Scientist: A leucine stands out among the charged residues on one helix of our target, a GNAT family N-acetyltransferase from Streptosporangiales. A 73-residue minibinder is modelled against it.

The target sequence is: METVQTARLVLSRVMPEDLDAVHEIHSDPRTSVYHPSGPVTDLESSRAMLDLWLADWDERGLGYWAARLPGDPHVLGFGGLRHAVVDGAEVLNLYYRFRPSAWGHGYAVELARAALRVGKGLGTVVAVIRDVNLPSHRVAERAGMRKDRTIPYGGVPSDVYVA

The starting binder is: EETAEEIIDEVMAEIIGDPNTVPEDPDDAFLKFRSVYKRKFGAKAANTEAFRRLQRRFFRRWRRWLLRFGRRR

This is the structural model for those sequences.
Amino acid sequence: METVQTARLVLSRVMPEDLDAVHEIHSDPRTSVYHPSGPVTDLESSRAMLDLWLADWDERGLGYWAARLPGDPHVLGFGGLRHAVVDGAEVLNLYYRFRPSAWGHGYAVELARAALRVGKGLGTVVAVIRDVNLPSHRVAERAGMRKDRTIPYGGVPSDVYVA
Amino acid sequence: EETAEEIIDEVMAEIIGDPNTVPEDPDDAFLKFRSVYKRKFGAKAANTEAFRRLQRRFFRRWRRWLLRFGRRR
């Protein structure tokens, strides 16, 4: 679970050393177009966010991966499953966010499929995607998820996808 | 002087004070908690390991709150 190989990716549990990559990806306005909070504005915010991702692994044995090509230390993106509460129920929430330079290669779909395999039998896997975030809807659909319902998630209309 | 639990209670009360704006997404909740904390205690206080430990405790309480009260009402 901590390391998963796909056809083209090595997915490894996030580590403290991933901070610069976390910050580069999450502070880039292009990766936050559909997030009302906008990009992360400073390194210490990224450090605090990464600390929560590390806590997921330490406390629950499941969390986000850093995605790389085999033999390449360059992080392409982050994603995976996280224990969360959606619509009043405990779920495994699917997340994926990749560098702009990595878009257009199907890496998010590949990561999503791996996460669905890992999560099978562990709990209810969902993805919660804001209505306007069309690229993320396409990723969920191509990974084999099905739209189940629409909810006001934090007051923002969002579709809940299920595995 | 002020305990971690008292700080979490104070920040939690501010966040849930308008249920229409209560974040459900963990990353939005994190950003909201950190934003409120910075306003109350300053940016320097929010850049410490003590803050990072406190946010883990906040996040656990936030998940419990969502299970009990965070449904669509």

How does the binder sit?

Colleague: Its second and third helices meet the target helix bearing that leucine, Leu52. The third also reaches the target's Val85, and a binder loop lies against the target's Tyr153. All structures and outcomes here come from computation, not laboratory measurement. Each variant is compared with the parent, the best design so far.

Scientist: Take R34E, F51W, L66K and L67F together. Binder Arg34 hydrogen-bonds to target Ser45, Phe51 grazes target Ala48, and Leu66 and Leu67 rest on target Val85.

Colleague: Predicted affinity decreases sharply, and no reliable pose emerges. Putting a charge against Val85 may hurt, but the edits cannot be separated.

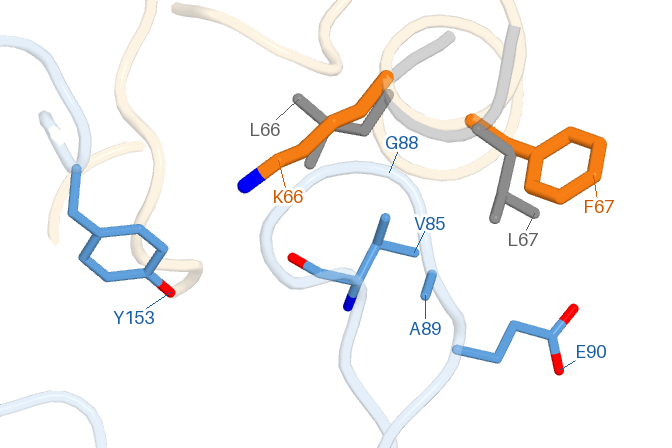
L67F and L66K, overlaid on the parent's pose near target Val85 and Glu90, with old side chains gray, new ones orange and target residues blue. The close-ups each come from a single predicted structure, whose polar contacts are dashed; the text counts only contacts that most of the models share.

Scientist: What about F59H, R60I, R63Y and L66D? In the third helix, Phe59 covers target Leu52, Arg60 pairs with target Glu59, Arg63 hydrogen-bonds to the backbone of target His83, and Leu66 meets target Val85.

Colleague: That ranks far worse, with no dependable placement. Losing a salt bridge and making nonpolar contacts more polar could both contribute.

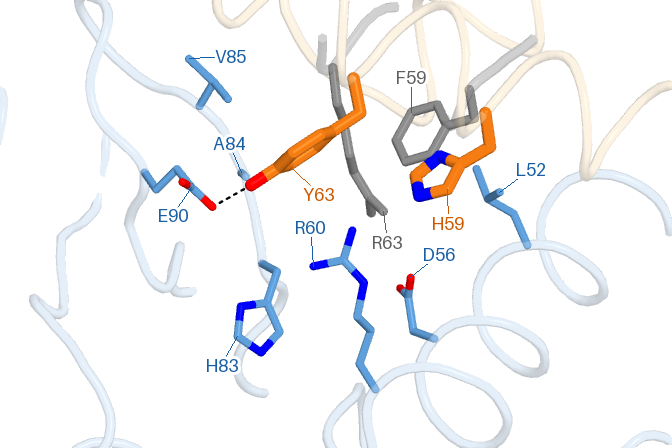
R63Y and F59H with target Leu52, His83 and Val85.

Scientist: And E24G, Q55L, F59L and L67R? Loop residue Glu24 touches target Tyr153 and Gly154, and Gln55 hydrogen-bonds to the backbone of target Ala48. Phe59 and Leu67 cover the target's Leu52 and Val85.

Colleague: The set is computed to be strongly unfavorable, and its docking is uncertain. Leucine cannot make glutamine's side-chain hydrogen bond, and glycine may loosen the loop, though neither is tested alone.

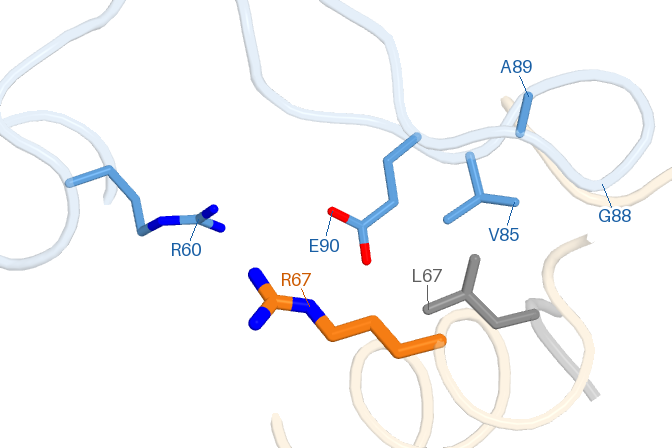
L67R with target Val85, Ala89 and Glu90.

Scientist: Suppose we combine E24R, N47H and F59T. Glu24 lies on target Tyr153, loop residue Asn47 on target Glu44, and Phe59 on target Leu52.

Colleague: The predicted effect is strongly negative, again without a trustworthy pose. The loop's charge reversal or reduced cover for Leu52 might be responsible.

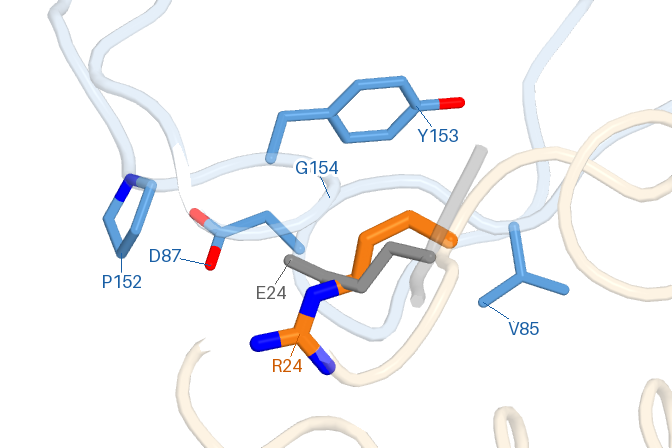
E24R with target Pro152, Tyr153 and Gly154.

Scientist: How does F30V fare? Phe30, in the second helix, presses on target Ala48, Met49 and Leu52.

Colleague: It is predicted to boost binding greatly, and this variant becomes the parent. Val30 keeps only Leu52, which binder Gln55 stops touching. However, binder Asp27 now packs against and hydrogen-bonds to target Trp53, and binder Leu31 reaches target Ser45. The ring probably held the helices apart, while valine lets its neighbors settle in.

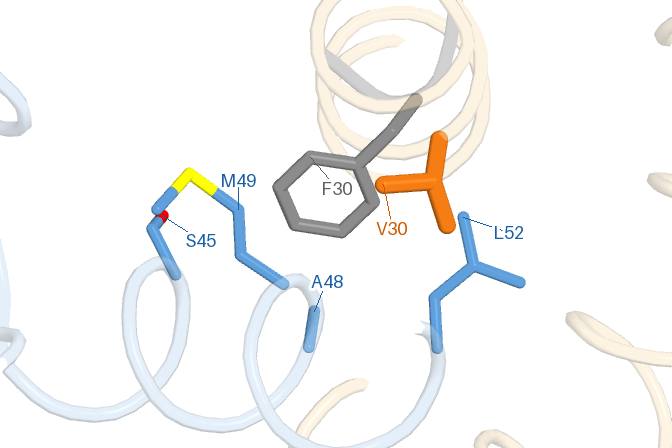
F30V with target Ala48, Met49 and Leu52.

Scientist: Consider R52K. Arg52, in the third helix, now touches target Asp51 and the like-charged target Arg47.

Colleague: Predicted affinity is essentially unchanged, so the parent stays. Lys52 leaves Arg47 and forms a salt bridge with Asp51. Such exposed pairs may gain little because water competes for both charges.

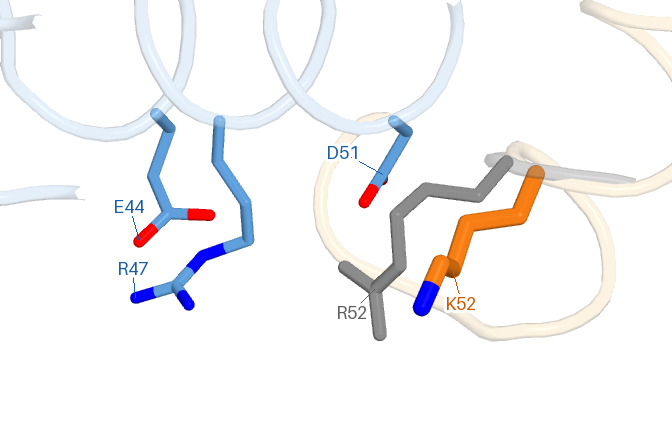
R52K with target Arg47 and Asp51.

Scientist: What of N47R, where the loop's asparagine leans on target Glu44?

Colleague: It ranks about level and is not kept. Arginine also leans on Glu44 but makes no salt bridge, so the opposite charge seems to add little.

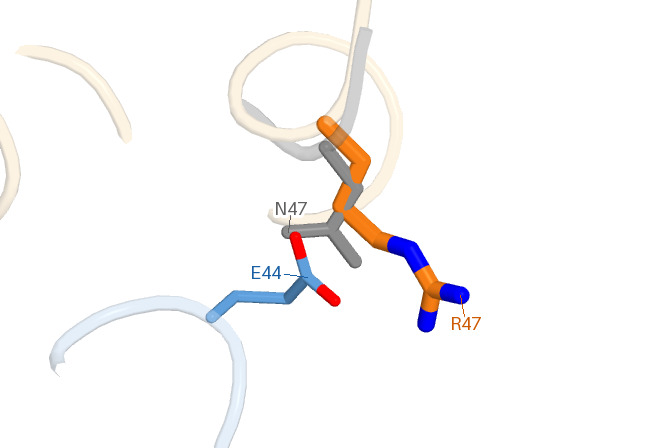
N47R with target Glu44.

Scientist: Now R34L, R52K, F59N and L67I together. Arg34 pairs with target Asp42 and touches target Glu44 and Ser45. Arg52 sits by target Arg47 and Asp51, Phe59 on target Leu52, and Leu67 on target Val85.

Colleague: Predicted affinity increases, and all of them carry forward. Leu34 packs on Glu44, Lys52 on Asp51, Asn59 on Leu52, and Ile67 on Val85 and Glu90. Binder Asn47 releases target Glu44, which gains a salt bridge to binder Lys38, while binder Arg56 pairs with target Asp58. Smaller side chains may allow this rearrangement. R52K alone was neutral, but no single edit can take the credit.

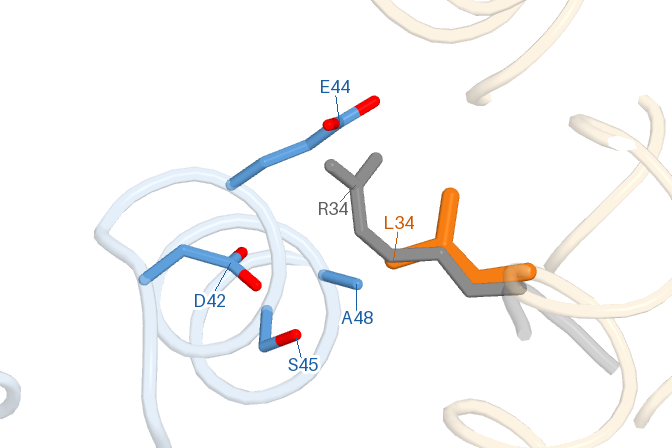
R34L with target Asp42, Glu44 and Ser45.

Scientist: What does N59K do, given that Asn59 rests on target Leu52?

Colleague: It is predicted to diminish binding, so asparagine stays. Lysine keeps the Leu52 contact and even forms salt bridges with target Asp56 and Glu59. Perhaps these do not repay the cost of stripping water from a charge beside a nonpolar residue.

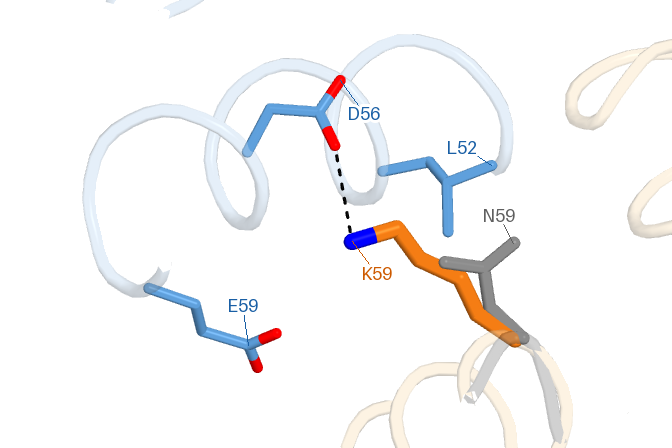
N59K with target Leu52, Asp56 and Glu59.

Scientist: And N20S? That loop asparagine has no lasting contact with the target.

Colleague: The predicted effect is negligible, and the parent is retained. Serine makes no lasting contact either, as expected away from the interface.

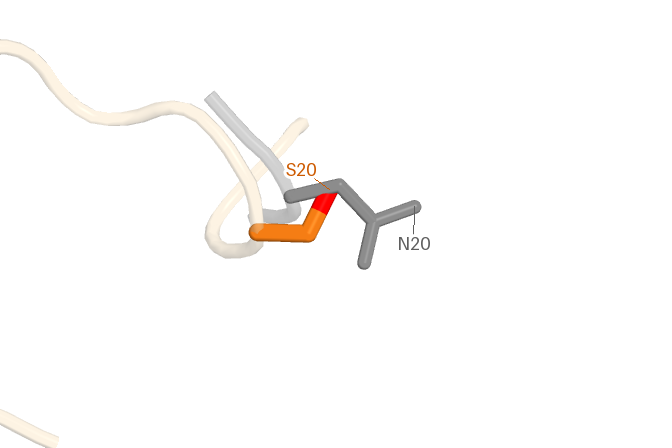
N20S, with no target residue near enough to draw.

Scientist: Take D27I, L34F, K52N and R71S. Asp27 touches target Met49, hydrogen-bonds to target Trp53 and pairs with target Arg82. Leu34 meets target Glu44, Lys52 target Asp51, and Arg71 the backbone of target Gly88.

Colleague: This ranks far worse and yields no credible pose. Isoleucine can reproduce neither polar interaction of Asp27, making it a plausible culprit, but the accompanying edits could also matter.

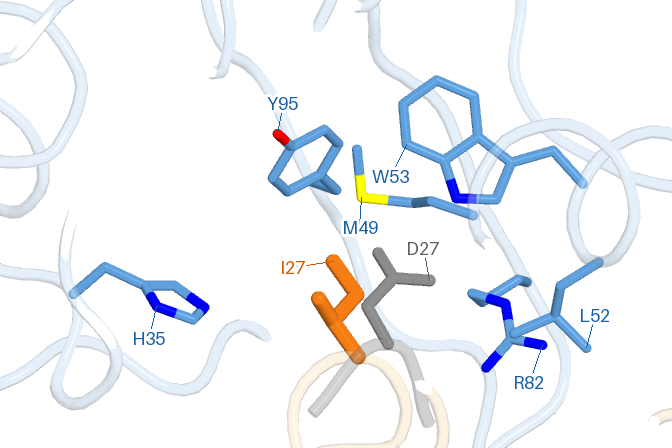
D27I with target Met49, Trp53 and Arg82.

Scientist: How about V22I, where a loop valine just brushes target Gly154?

Colleague: It is computed to be neutral and is set aside. Isoleucine brushes Gly154 just as lightly, while binder Arg71 stops packing on target Gly88. The extra carbon apparently finds little to hold.

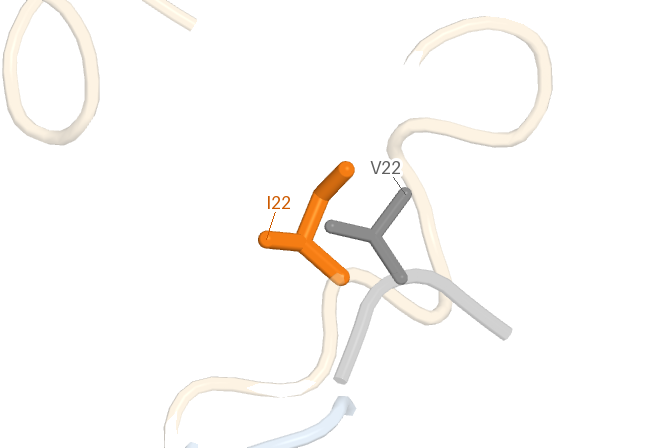
V22I, with no target residue in drawing range.

Scientist: What happens with E24D? Glu24 lies against target Tyr153 and hydrogen-bonds to the backbone of target Gly154.

Colleague: Predicted binding holds steady, so glutamate remains. Aspartate preserves both interactions and also packs on Gly154, while binder Gln55 and Arg56 gain polar contacts with target Asp51. Either acid seems able to serve this loop.

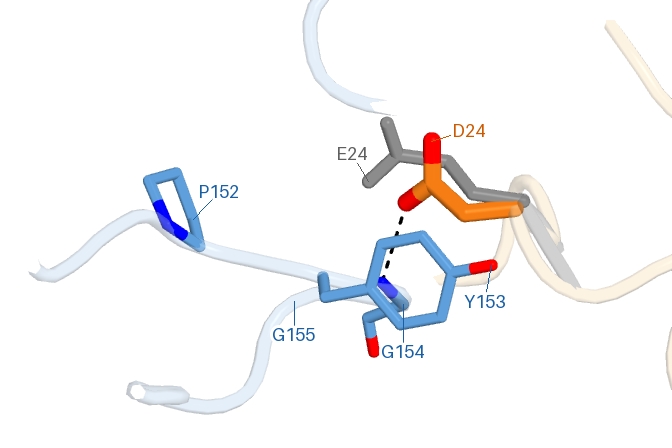
E24D with target Tyr153 and Gly154.

Scientist: Try V22I, S35E and N59M together. Val22 skims target Gly154, Ser35 in the second helix has no persistent partner, and Asn59 touches target Leu52.

Colleague: The combination is computed to be favorable and becomes the parent. Ile22 still skims Gly154, Glu35 has no partner, and Met59 lies on Leu52. Binder Val30 gains target Met49, though Asp27 and Arg71 lose their packing on target Trp53 and Gly88. Flexible, nonpolar methionine should suit Leu52, and V22I alone was neutral, but Glu35 could also contribute indirectly.

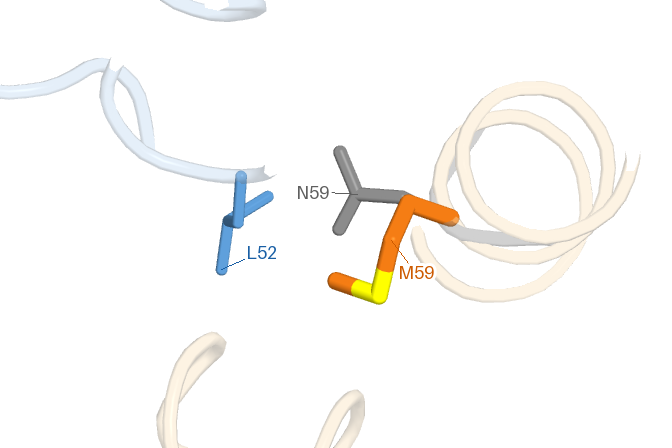
N59M with target Leu52.

Scientist: What about N47D? Binder Asn47 now only grazes target Arg47.

Colleague: The ranking hardly moves, and the edit is dropped. Aspartate also only grazes that arginine, probably too lightly for charge to matter.

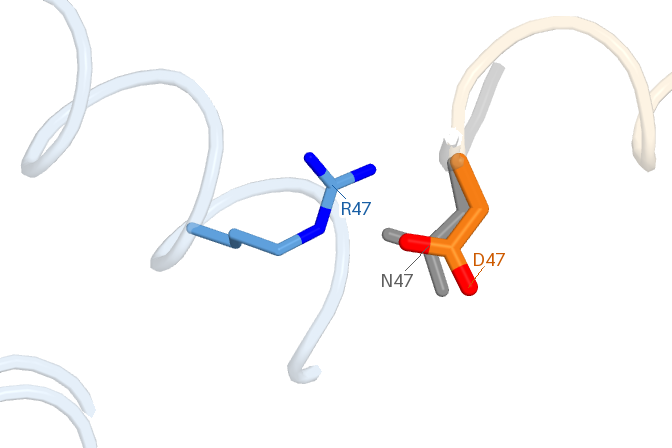
N47D with target Arg47.

Scientist: And I22H, with Ile22 at the fringe of target Gly154?

Colleague: The predicted effect is negative, so isoleucine stays. Histidine makes the same faint contact, which leaves the decline unexplained.

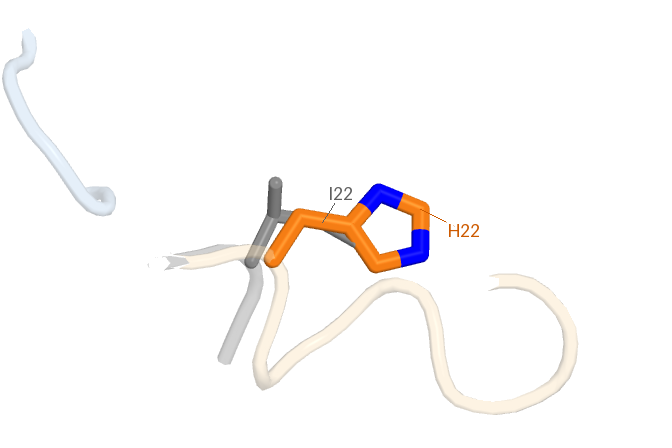
I22H, with no target residue close enough to show.

Scientist: Which design comes out best overall?

Colleague: The one carrying V22I, F30V, R34L, S35E, R52K, F59M and L67I. It ranks far better than the start, with a confidently predicted interface.

Its sequence is: EETAEEIIDEVMAEIIGDPNTIPEDPDDAVLKFLEVYKRKFGAKAANTEAFKRLQRRFMRRWRRWLIRFGRRR

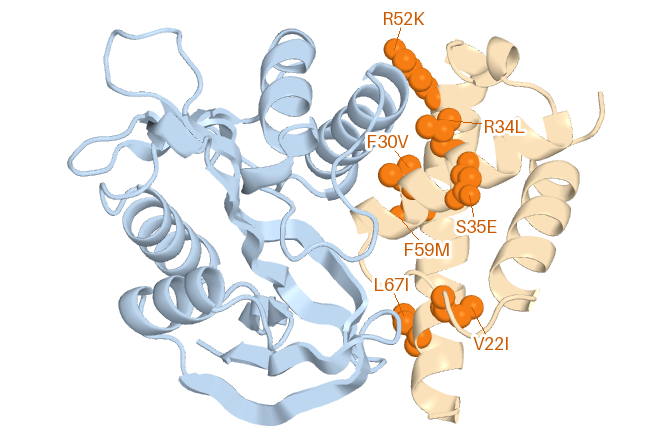
The final complex, with the target pale blue, the binder pale orange and side chains that differ from the start as orange spheres.

Scientist: So what does this target want from a binder?

Colleague: The predictions favor compact nonpolar packing around the target's Met49 and Leu52. Valine at binder position 30 has the clearest support, with Leu31 beside it and Met59 on Leu52. Binder Leu66 and Ile67 cover target Val85.

Polar contacts surround that core, although most are not tested singly. Binder Asp27 meets target Trp53 and Arg82, Gln55 bonds to the backbone of target Ala48, and either acid at position 24 fits target Tyr153 and Gly154. Binder Lys38, Arg56, Arg60 and Arg63 pair with the target's Glu44, Asp58, Glu59 and Glu90.

The predictions disfavor phenylalanine at binder position 30, lysine at 59 and histidine at 22, while the substitutions tried alone at 20, 47 and 52 change little. An added salt bridge does not by itself promise better predicted binding here, whereas a smaller side chain that lets its neighbors reach the target can help greatly.